# Side-chain preferences of a nanobody against the UPF0235 protein CL902_11025

The surface that the nanobody covers on its target, the Chloroflexota UPF0235 protein CL902_11025, comprises an exposed strand edge, an acidic turn and a hydrophobic patch where strands meet a helix. All structures and outcomes described here are computed predictions, plausible but untested by measurement.

Target sequence: METQNGKPAESNSTLKIRVQPRASRNQVDGFEEDTLRLRVTAPPTEGKANAGVIALLARTLGISKSRIEIIRGHNSRDKIVSIRALTAPEVLSRIEATGID

Starting nanobody: QVQLVESGGGLVQAGGSLRLSCAASGRGYSIGNMGWYRQAPGKQRELVAAINSGGSTNYGDFVKGRFTISRGNAKNTVYLQMNSLSVEDTAVYYCAAVLAFFYSPGFPREEEYFYWGQGTQVTVSS

Modelled complex:
Amino acid sequence: METQNGKPAESNSTLKIRVQPRASRNQVDGFEEDTLRLRVTAPPTEGKANAGVIALLARTLGISKSRIEIIRGHNSRDKIVSIRALTAPEVLSRIEATGID
Amino acid sequence: QVQLVESGGGLVQAGGSLRLSCAASGRGYSIGNMGWYRQAPGKQRELVAAINSGGSTNYGDFVKGRFTISRGNAKNTVYLQMNSLSVEDTAVYYCAAVLAFFYSPGFPREEEYFYWGQGTQVTVSS
């Protein structure tokens, strides 16, 4: 991504998540160790759980789904997610605003 | 909110040693990469040393084996042992950190550290 107005092209965040599929509700559980823990109701079938993760994060962060991409771990509970145009402090702040540590 | 507090700076004679400490505090979040940067008057800020959660380290080229970064048992504290100091090491030394759940391949670049201390002055007299 090209630099805008002389600033670095990337003000993105990349974060580690761990996902529990087939949960009773879609929920961000909070930070544990080095990972953001999530629950999604979707089954662990690829695509469905991943779509659930993107939807949950979009709602939690108040951003469009198009700004969220799973870049590693498409077939794993442990995933790396890219979030466009939010810095690490901004992501943390928005998660904390939902009442999660 | 993560807060970083440096300590251990001061005046030391050339050839001497100094140990810097940096403690991270906050809402109990795990700290991932931590590092030390320095800035001398009129110069750009530069990497001194970095350490990741697994204990791997990276050093600026000017260190040449003289400095050692290490991590405390709680992993929210890092130390910088500085030996064989020269007047060229005179600078403000800053501690920097990234939370563990943010991923960066290898070691973070300077612009990827989002938590910075206020700095501690190291002055080496000849």
């Amino acid at each position: 991504m090209e630099t805008q107005n002389g600033k670095p092209a990337e003000s993105n965040s990349t974060l580690k998540i761990r996902v529990q599929p087939r949960a009773s509700r879609n929920q961000v559980d909070g930070f544990e160790e080095d990972t953001l823990r999530l629950r999604v109701t979707a089954p662990p079938t690829e695509g469905k759980a991943n779509a659930g993760v993107i939807a949950l994060l979009a709602r939690t962060l108040g951003i469009s789904k198009s700004r969220i991409e799973i870049i590693r771990g498409h077939n794993s509970r442990d995933k790396i997610v890219s979030i466009r145009a939010l810095t690490a402090p901004e992501v943390l702040s928005r998660i904390e605003a939902t009442g999660i540590d | 909110q993560v807060q970083l507090v440096e300590s251990g700076g001061g005046l030391v004679q050339a050839g001497g040693s100094l140990r810097l400490s940096c403690a991270a505090s906050g809402r109990g979040y795990s700290i991932g990469n931590m590092g030390w940067y320095r800035q001398a008057p009129g110069k750009q800020r530069e990497l001194v040393a970095a350490i990741n959660s697994g204990g791997s380290t990276n050093y600026g080229d000017f260190v040449k084996g003289r400095f050692t970064i290490s991590r405390g048992n709680a992993k929210n504290t890092v130390y910088l042992q500085m030996n064989s100091l020269s007047v060229e090491d005179t600078a403000v030394y800053y501690c920097a950190a990234v939370l563990a759940f943010f991923y960066s391949p290898g070691f973070p670049r300077e612009e990827e550290y989002f938590y910075w201390g206020q700095g501690t002055q190291v002055t080496v007299s000849s």

Numbering runs sequentially along each chain and follows no antibody scheme. Each mutant is built on, and compared with, the best design so far, termed the template. Substitutions are always in the binder.

## 1. Tyr103→Ile

In CDR3, Tyr103 pairs its backbone with target Thr14, packs against Thr14, Lys16 and Ile80, and hydrogen-bonds to Arg72. Relative to the template, isoleucine gives an equivalent predicted binder and is not retained. It preserves the pairing and packing but loses the bond to Arg72, which appears dispensable or compensated.

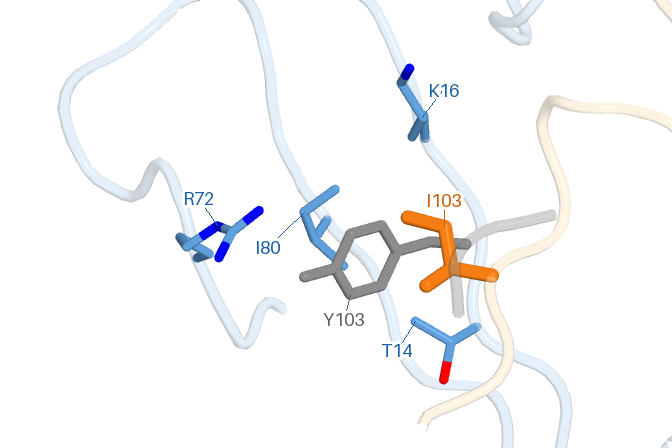
Tyr103→Ile, with the old side chain gray, the new one orange, and target Thr14, Lys16, Arg72 and Ile80 blue. The close-ups each come from a single predicted structure, whose polar contacts are dashed; the discussion ignores those that don't recur across predictions.

## 2. Ser104→Phe and Phe114→Ala

In CDR3, Ser104 has no stable partner, while Phe114 lies against target Thr87, Ala88 and Pro89. Together the substitutions improve predicted binding and are carried forward. Phe104 only grazes Ala88, and Ala114 keeps Pro89 alone. Binder Phe102 and Tyr115 now reach target Leu92 as binder Tyr29 leaves it, and Tyr103 loses its bond to target Arg72. The loop may settle differently against the helix, although neither substitution can be credited separately.

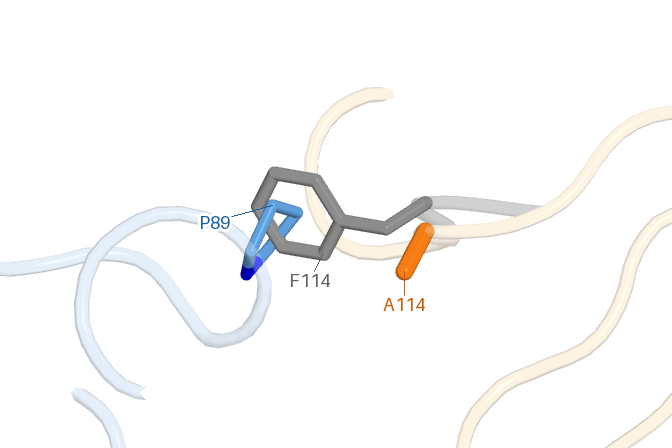
Phe114→Ala beside target Pro89, with the old binder laid onto the new pose.

## 3. Tyr103→Arg

Tyr103 now rests on target Thr14 and Lys16. The arginine mutant brings neither gain nor loss in the model, so the template stands. Its positive charge approaches that of Lys16, but the backbone bond to Thr14 survives and may matter more.

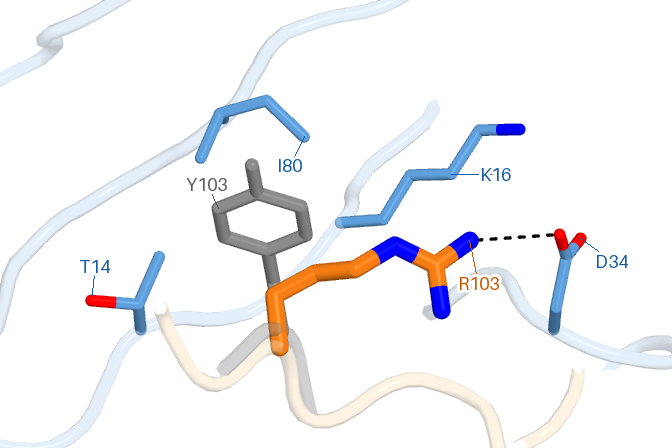
Tyr103→Arg with target Thr14, Lys16, Asp34 and Ile80.

## 4. Tyr103→Trp and Glu112→Ile

Tyr103 contacts target Thr14 and Lys16, whereas Glu112, in CDR3, brushes target Asn12, Ala88 and Pro89. By the model's reckoning, this mutant binds more weakly than the template and is set aside. Trp103 remains paired with Thr14 and covers Lys16 and Ile80, while Ile112 skims only Asn12. Binder Tyr115 also leaves target Leu92; either substitution could be responsible.

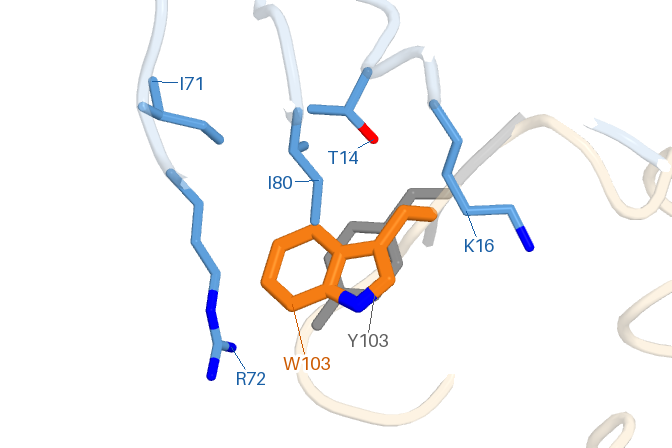
Tyr103→Trp with target Thr14, Lys16, Ile71, Arg72 and Ile80.

## 5. Gly28→Tyr and Phe102→Leu

Gly28, in CDR1, lightly touches target Phe31; Phe102, in CDR3, sits among target Ser13, Leu15, Ala88, Val91 and Leu92. The mutant is expected to engage the target less strongly than the template and is discarded. Tyr28 finds no lasting partner, and Leu102 retains only Ala88. An underfilled hydrophobic pocket is a likely cause, though the pairing prevents a firm attribution.

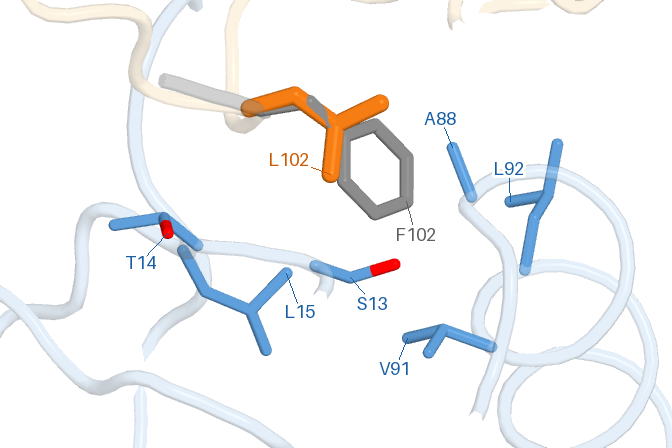
Phe102→Leu with target Ser13, Leu15, Ala88, Val91 and Leu92.

## 6. Phe102→Tyr

This substitution adds a hydroxyl to the ring lodged between target Leu15 and the helix. The result is a far looser predicted binder, which is rejected. The model cannot place it reliably, so its contacts are unknown. Burying a polar group among hydrophobic side chains is plausibly costly.

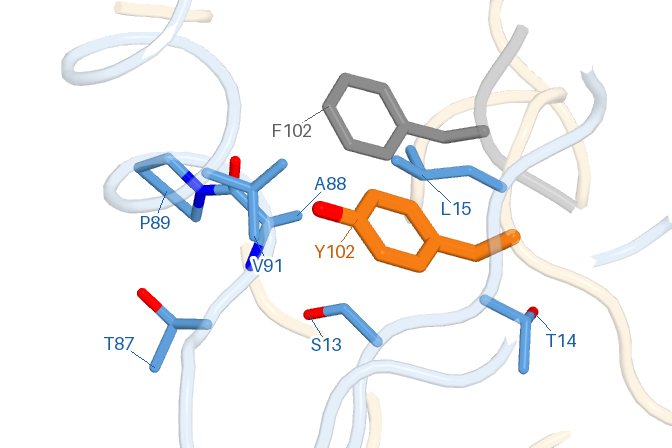
Phe102→Tyr with target Ser13, Leu15, Ala88 and Val91.

## 7. Tyr103→Ile

The substitution recurs in a template whose Tyr103 touches target Thr14 and Lys16 but no longer Ile80 or Arg72. Here isoleucine makes a better predicted binder and is adopted. It keeps the existing contacts and restores packing against Ile80. The contrast with the first mutant suggests that context matters: the branched side chain now adds a hydrophobic contact without sacrificing a hydrogen bond.

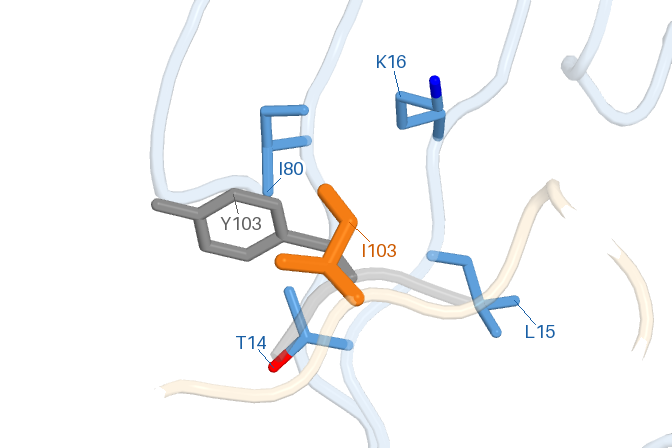
Tyr103→Ile with target Thr14, Leu15, Lys16 and Ile80.

## 8. Ala114→Glu

Ala114 touches only target Pro89. Glutamate weakens computed binding, and alanine stays. The longer side chain reaches target Ala88 and Leu92 as well, but these nonpolar partners probably cannot repay the cost of stripping water from a carboxylate.

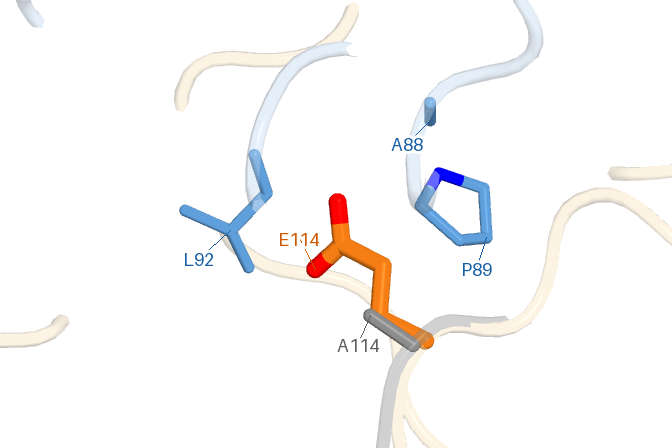
Ala114→Glu with target Ala88, Pro89 and Leu92.

## 9. Phe102→Trp

In this template, Phe102 nestles against target Leu15, Ala88, Val91 and Leu92. The tryptophan mutant is predicted to bind far worse and is dropped. It occupies the same pocket, exchanging Leu92 for Ser13. That modest change hardly explains the penalty, which may reflect a poor fit of the larger ring.

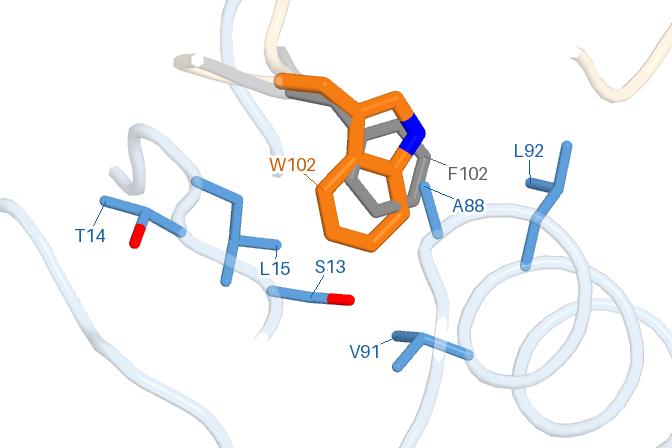
Phe102→Trp with target Ser13, Leu15, Ala88, Val91 and Leu92.

## 10. Glu111→Ile

Glu111, in CDR3, makes only glancing contact with target Thr87 and Pro89. The model rates the isoleucine mutant a stronger binder, and it becomes the template. Ile111 packs against Thr87, as does binder Glu112, which also hydrogen-bonds to the backbone of target Ala88. Exchanging a charge for a hydrophobic group seems to seat this segment at the start of the helix.

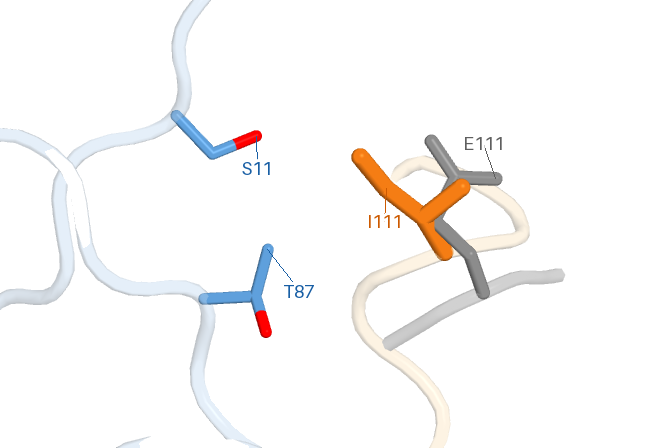
Glu111→Ile with target Ser11 and Thr87.

## 11. Ala100→Lys

Ala100, in CDR3, abuts target Asp34 in the acidic turn. The lysine mutant is expected to engage less strongly than the template and is not kept. Lys100 touches Asp34 without forming a salt bridge, and binder Glu112 loses its packing on target Thr87. The added bulk apparently earns no electrostatic return.

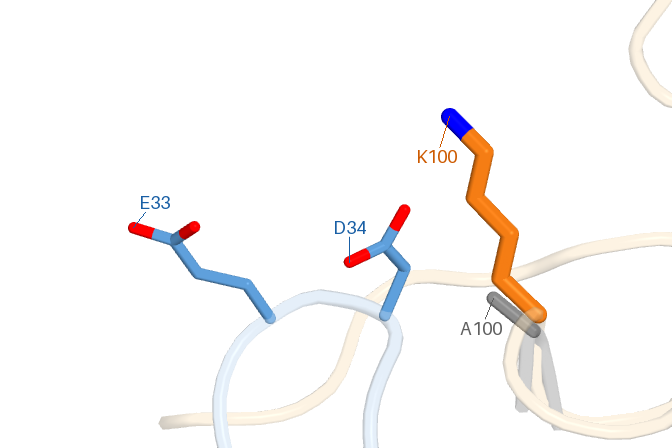
Ala100→Lys with target Glu33 and Asp34.

## 12. Ser30→Arg and Phe102→Trp

Ser30, in CDR1, touches target Glu33 and hydrogen-bonds to its backbone, while Phe102 fills the hydrophobic pocket. With both replaced, the modelled binder is far looser, and the template stands. Arg30 keeps the packing but loses the bond, and Trp102 again misses target Leu92. Tryptophan alone carries a large penalty in the ninth mutant, so arginine's share is uncertain.

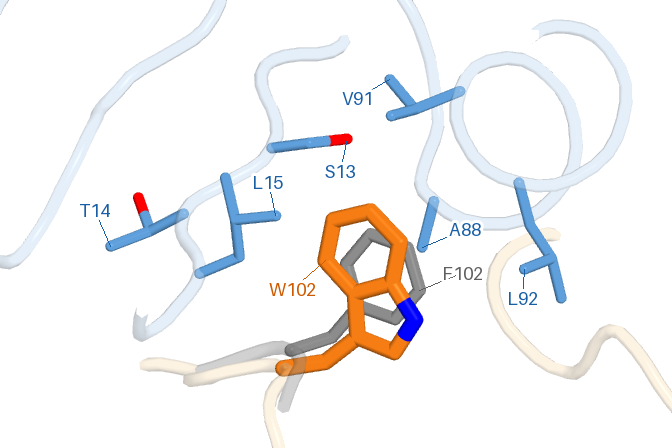
Phe102→Trp with target Ser13, Leu15, Ala88, Val91 and Leu92.

## 13. Phe101→Ala

Phe101, in CDR3, pairs its backbone with target Lys16 and contacts Leu15, Phe31, Asp34 and Thr35. Relative to the template, alanine makes a better predicted binder and is carried forward. Ala101 retains the pairing and still touches Phe31 and Thr35. Although some packing is lost elsewhere, binder Gly28 and Ser30 gain backbone-to-backbone bonds with target Glu33, and Tyr29 meets target Glu32. Removing the ring probably lets CDR1 approach the turn.

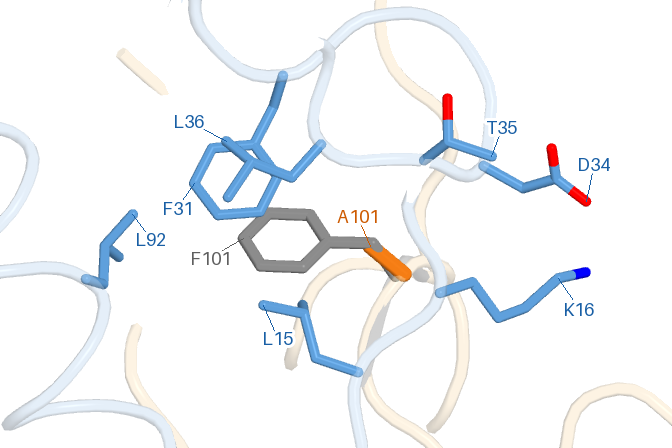
Phe101→Ala with target Leu15, Lys16, Phe31, Asp34 and Thr35.

## 14. Gly28→Ser

Gly28 now bonds through its backbone to target Glu33. Serine has essentially no effect on predicted binding, so glycine remains. The bond persists, and the hydroxyl adds no contact.

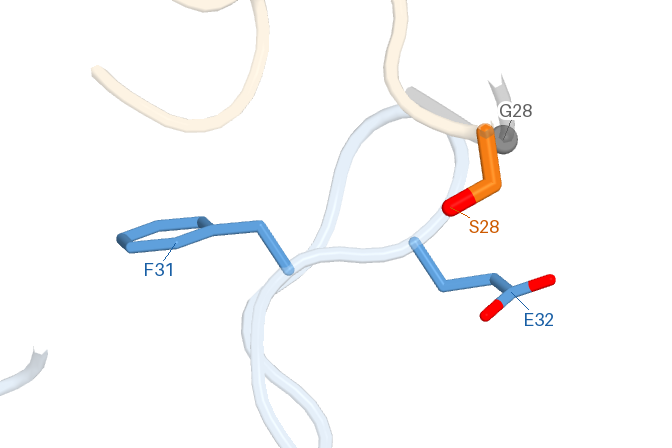
Gly28→Ser with target Phe31 and Glu32.

## 15. Gly28→His

Histidine places a ring at the same position, paired with target Glu33. The mutant shows no computed gain or loss and is not adopted. Again only the backbone bond forms, suggesting that the side chain contributes little.

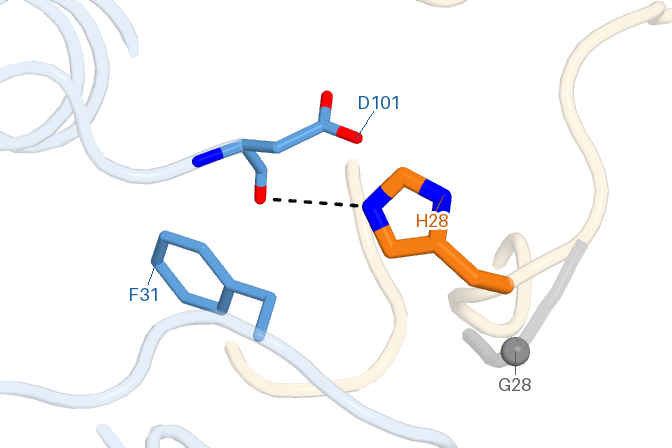
Gly28→His with target Phe31 and Asp101.

## 16. Ala100→His and Phe102→Val

Ala100 adjoins target Asp34, and Phe102 now contacts target Leu15, Phe31, Ala88 and Val91. By the model's reckoning, the mutant is a weaker binder and is set aside. His100 still touches Asp34, but Val102 reaches only Ala88. New contacts from binder Leu99 and Tyr115 to target Leu92 and Glu96, respectively, seem not to offset the vacated pocket, although histidine may share the cost.

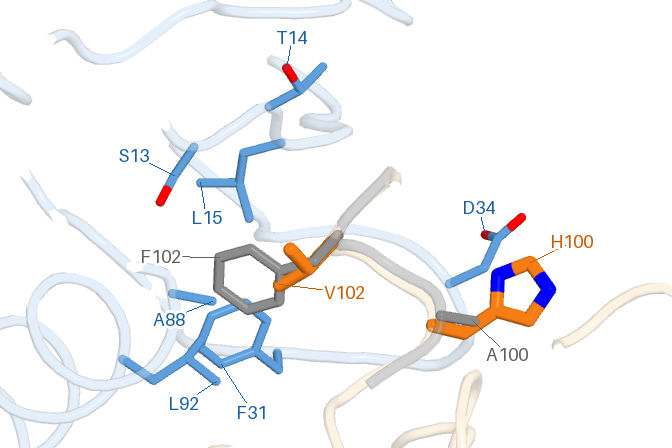
Phe102→Val and Ala100→His with target Leu15, Phe31, Asp34 and Ala88.

## The preferred design and the demands of the target

The best design combines Phe101→Ala, Tyr103→Ile, Ser104→Phe, Glu111→Ile and Phe114→Ala. It is predicted to bind far better than the starting nanobody, through a confidently modelled interface.

Final sequence: QVQLVESGGGLVQAGGSLRLSCAASGRGYSIGNMGWYRQAPGKQRELVAAINSGGSTNYGDFVKGRFTISRGNAKNTVYLQMNSLSVEDTAVYYCAAVLAAFIFPGFPREIEYAYWGQGTQVTVSS

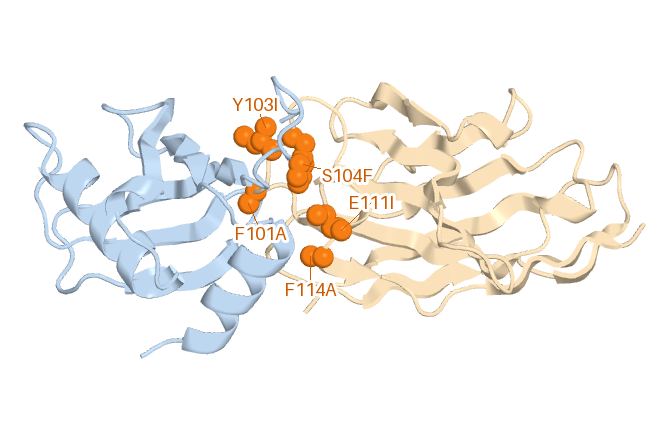
The final complex, with the target pale blue, the binder pale orange, and side chains that differ from the start as orange spheres.

The predictions favor a binder anchored by backbone pairing, from positions 101 and 103 to target Lys16 and Thr14, and from positions 28 and 30 to target Glu33. At 102 they favor phenylalanine, filling the pocket of target Leu15, Phe31, Ala88 and Val91; every mutant with a smaller, larger or more polar residue there fares worse. Alanine suits positions 100, 101 and 114, while isoleucine suits 111, beside target Thr87, and, depending on the surrounding loop, 103, beside target Ile80. Position 28 tolerates glycine, serine or histidine. The model disfavors bulk at 100, even with a charge complementary to target Asp34, and a carboxylate at 114 against the nonpolar face of the helix.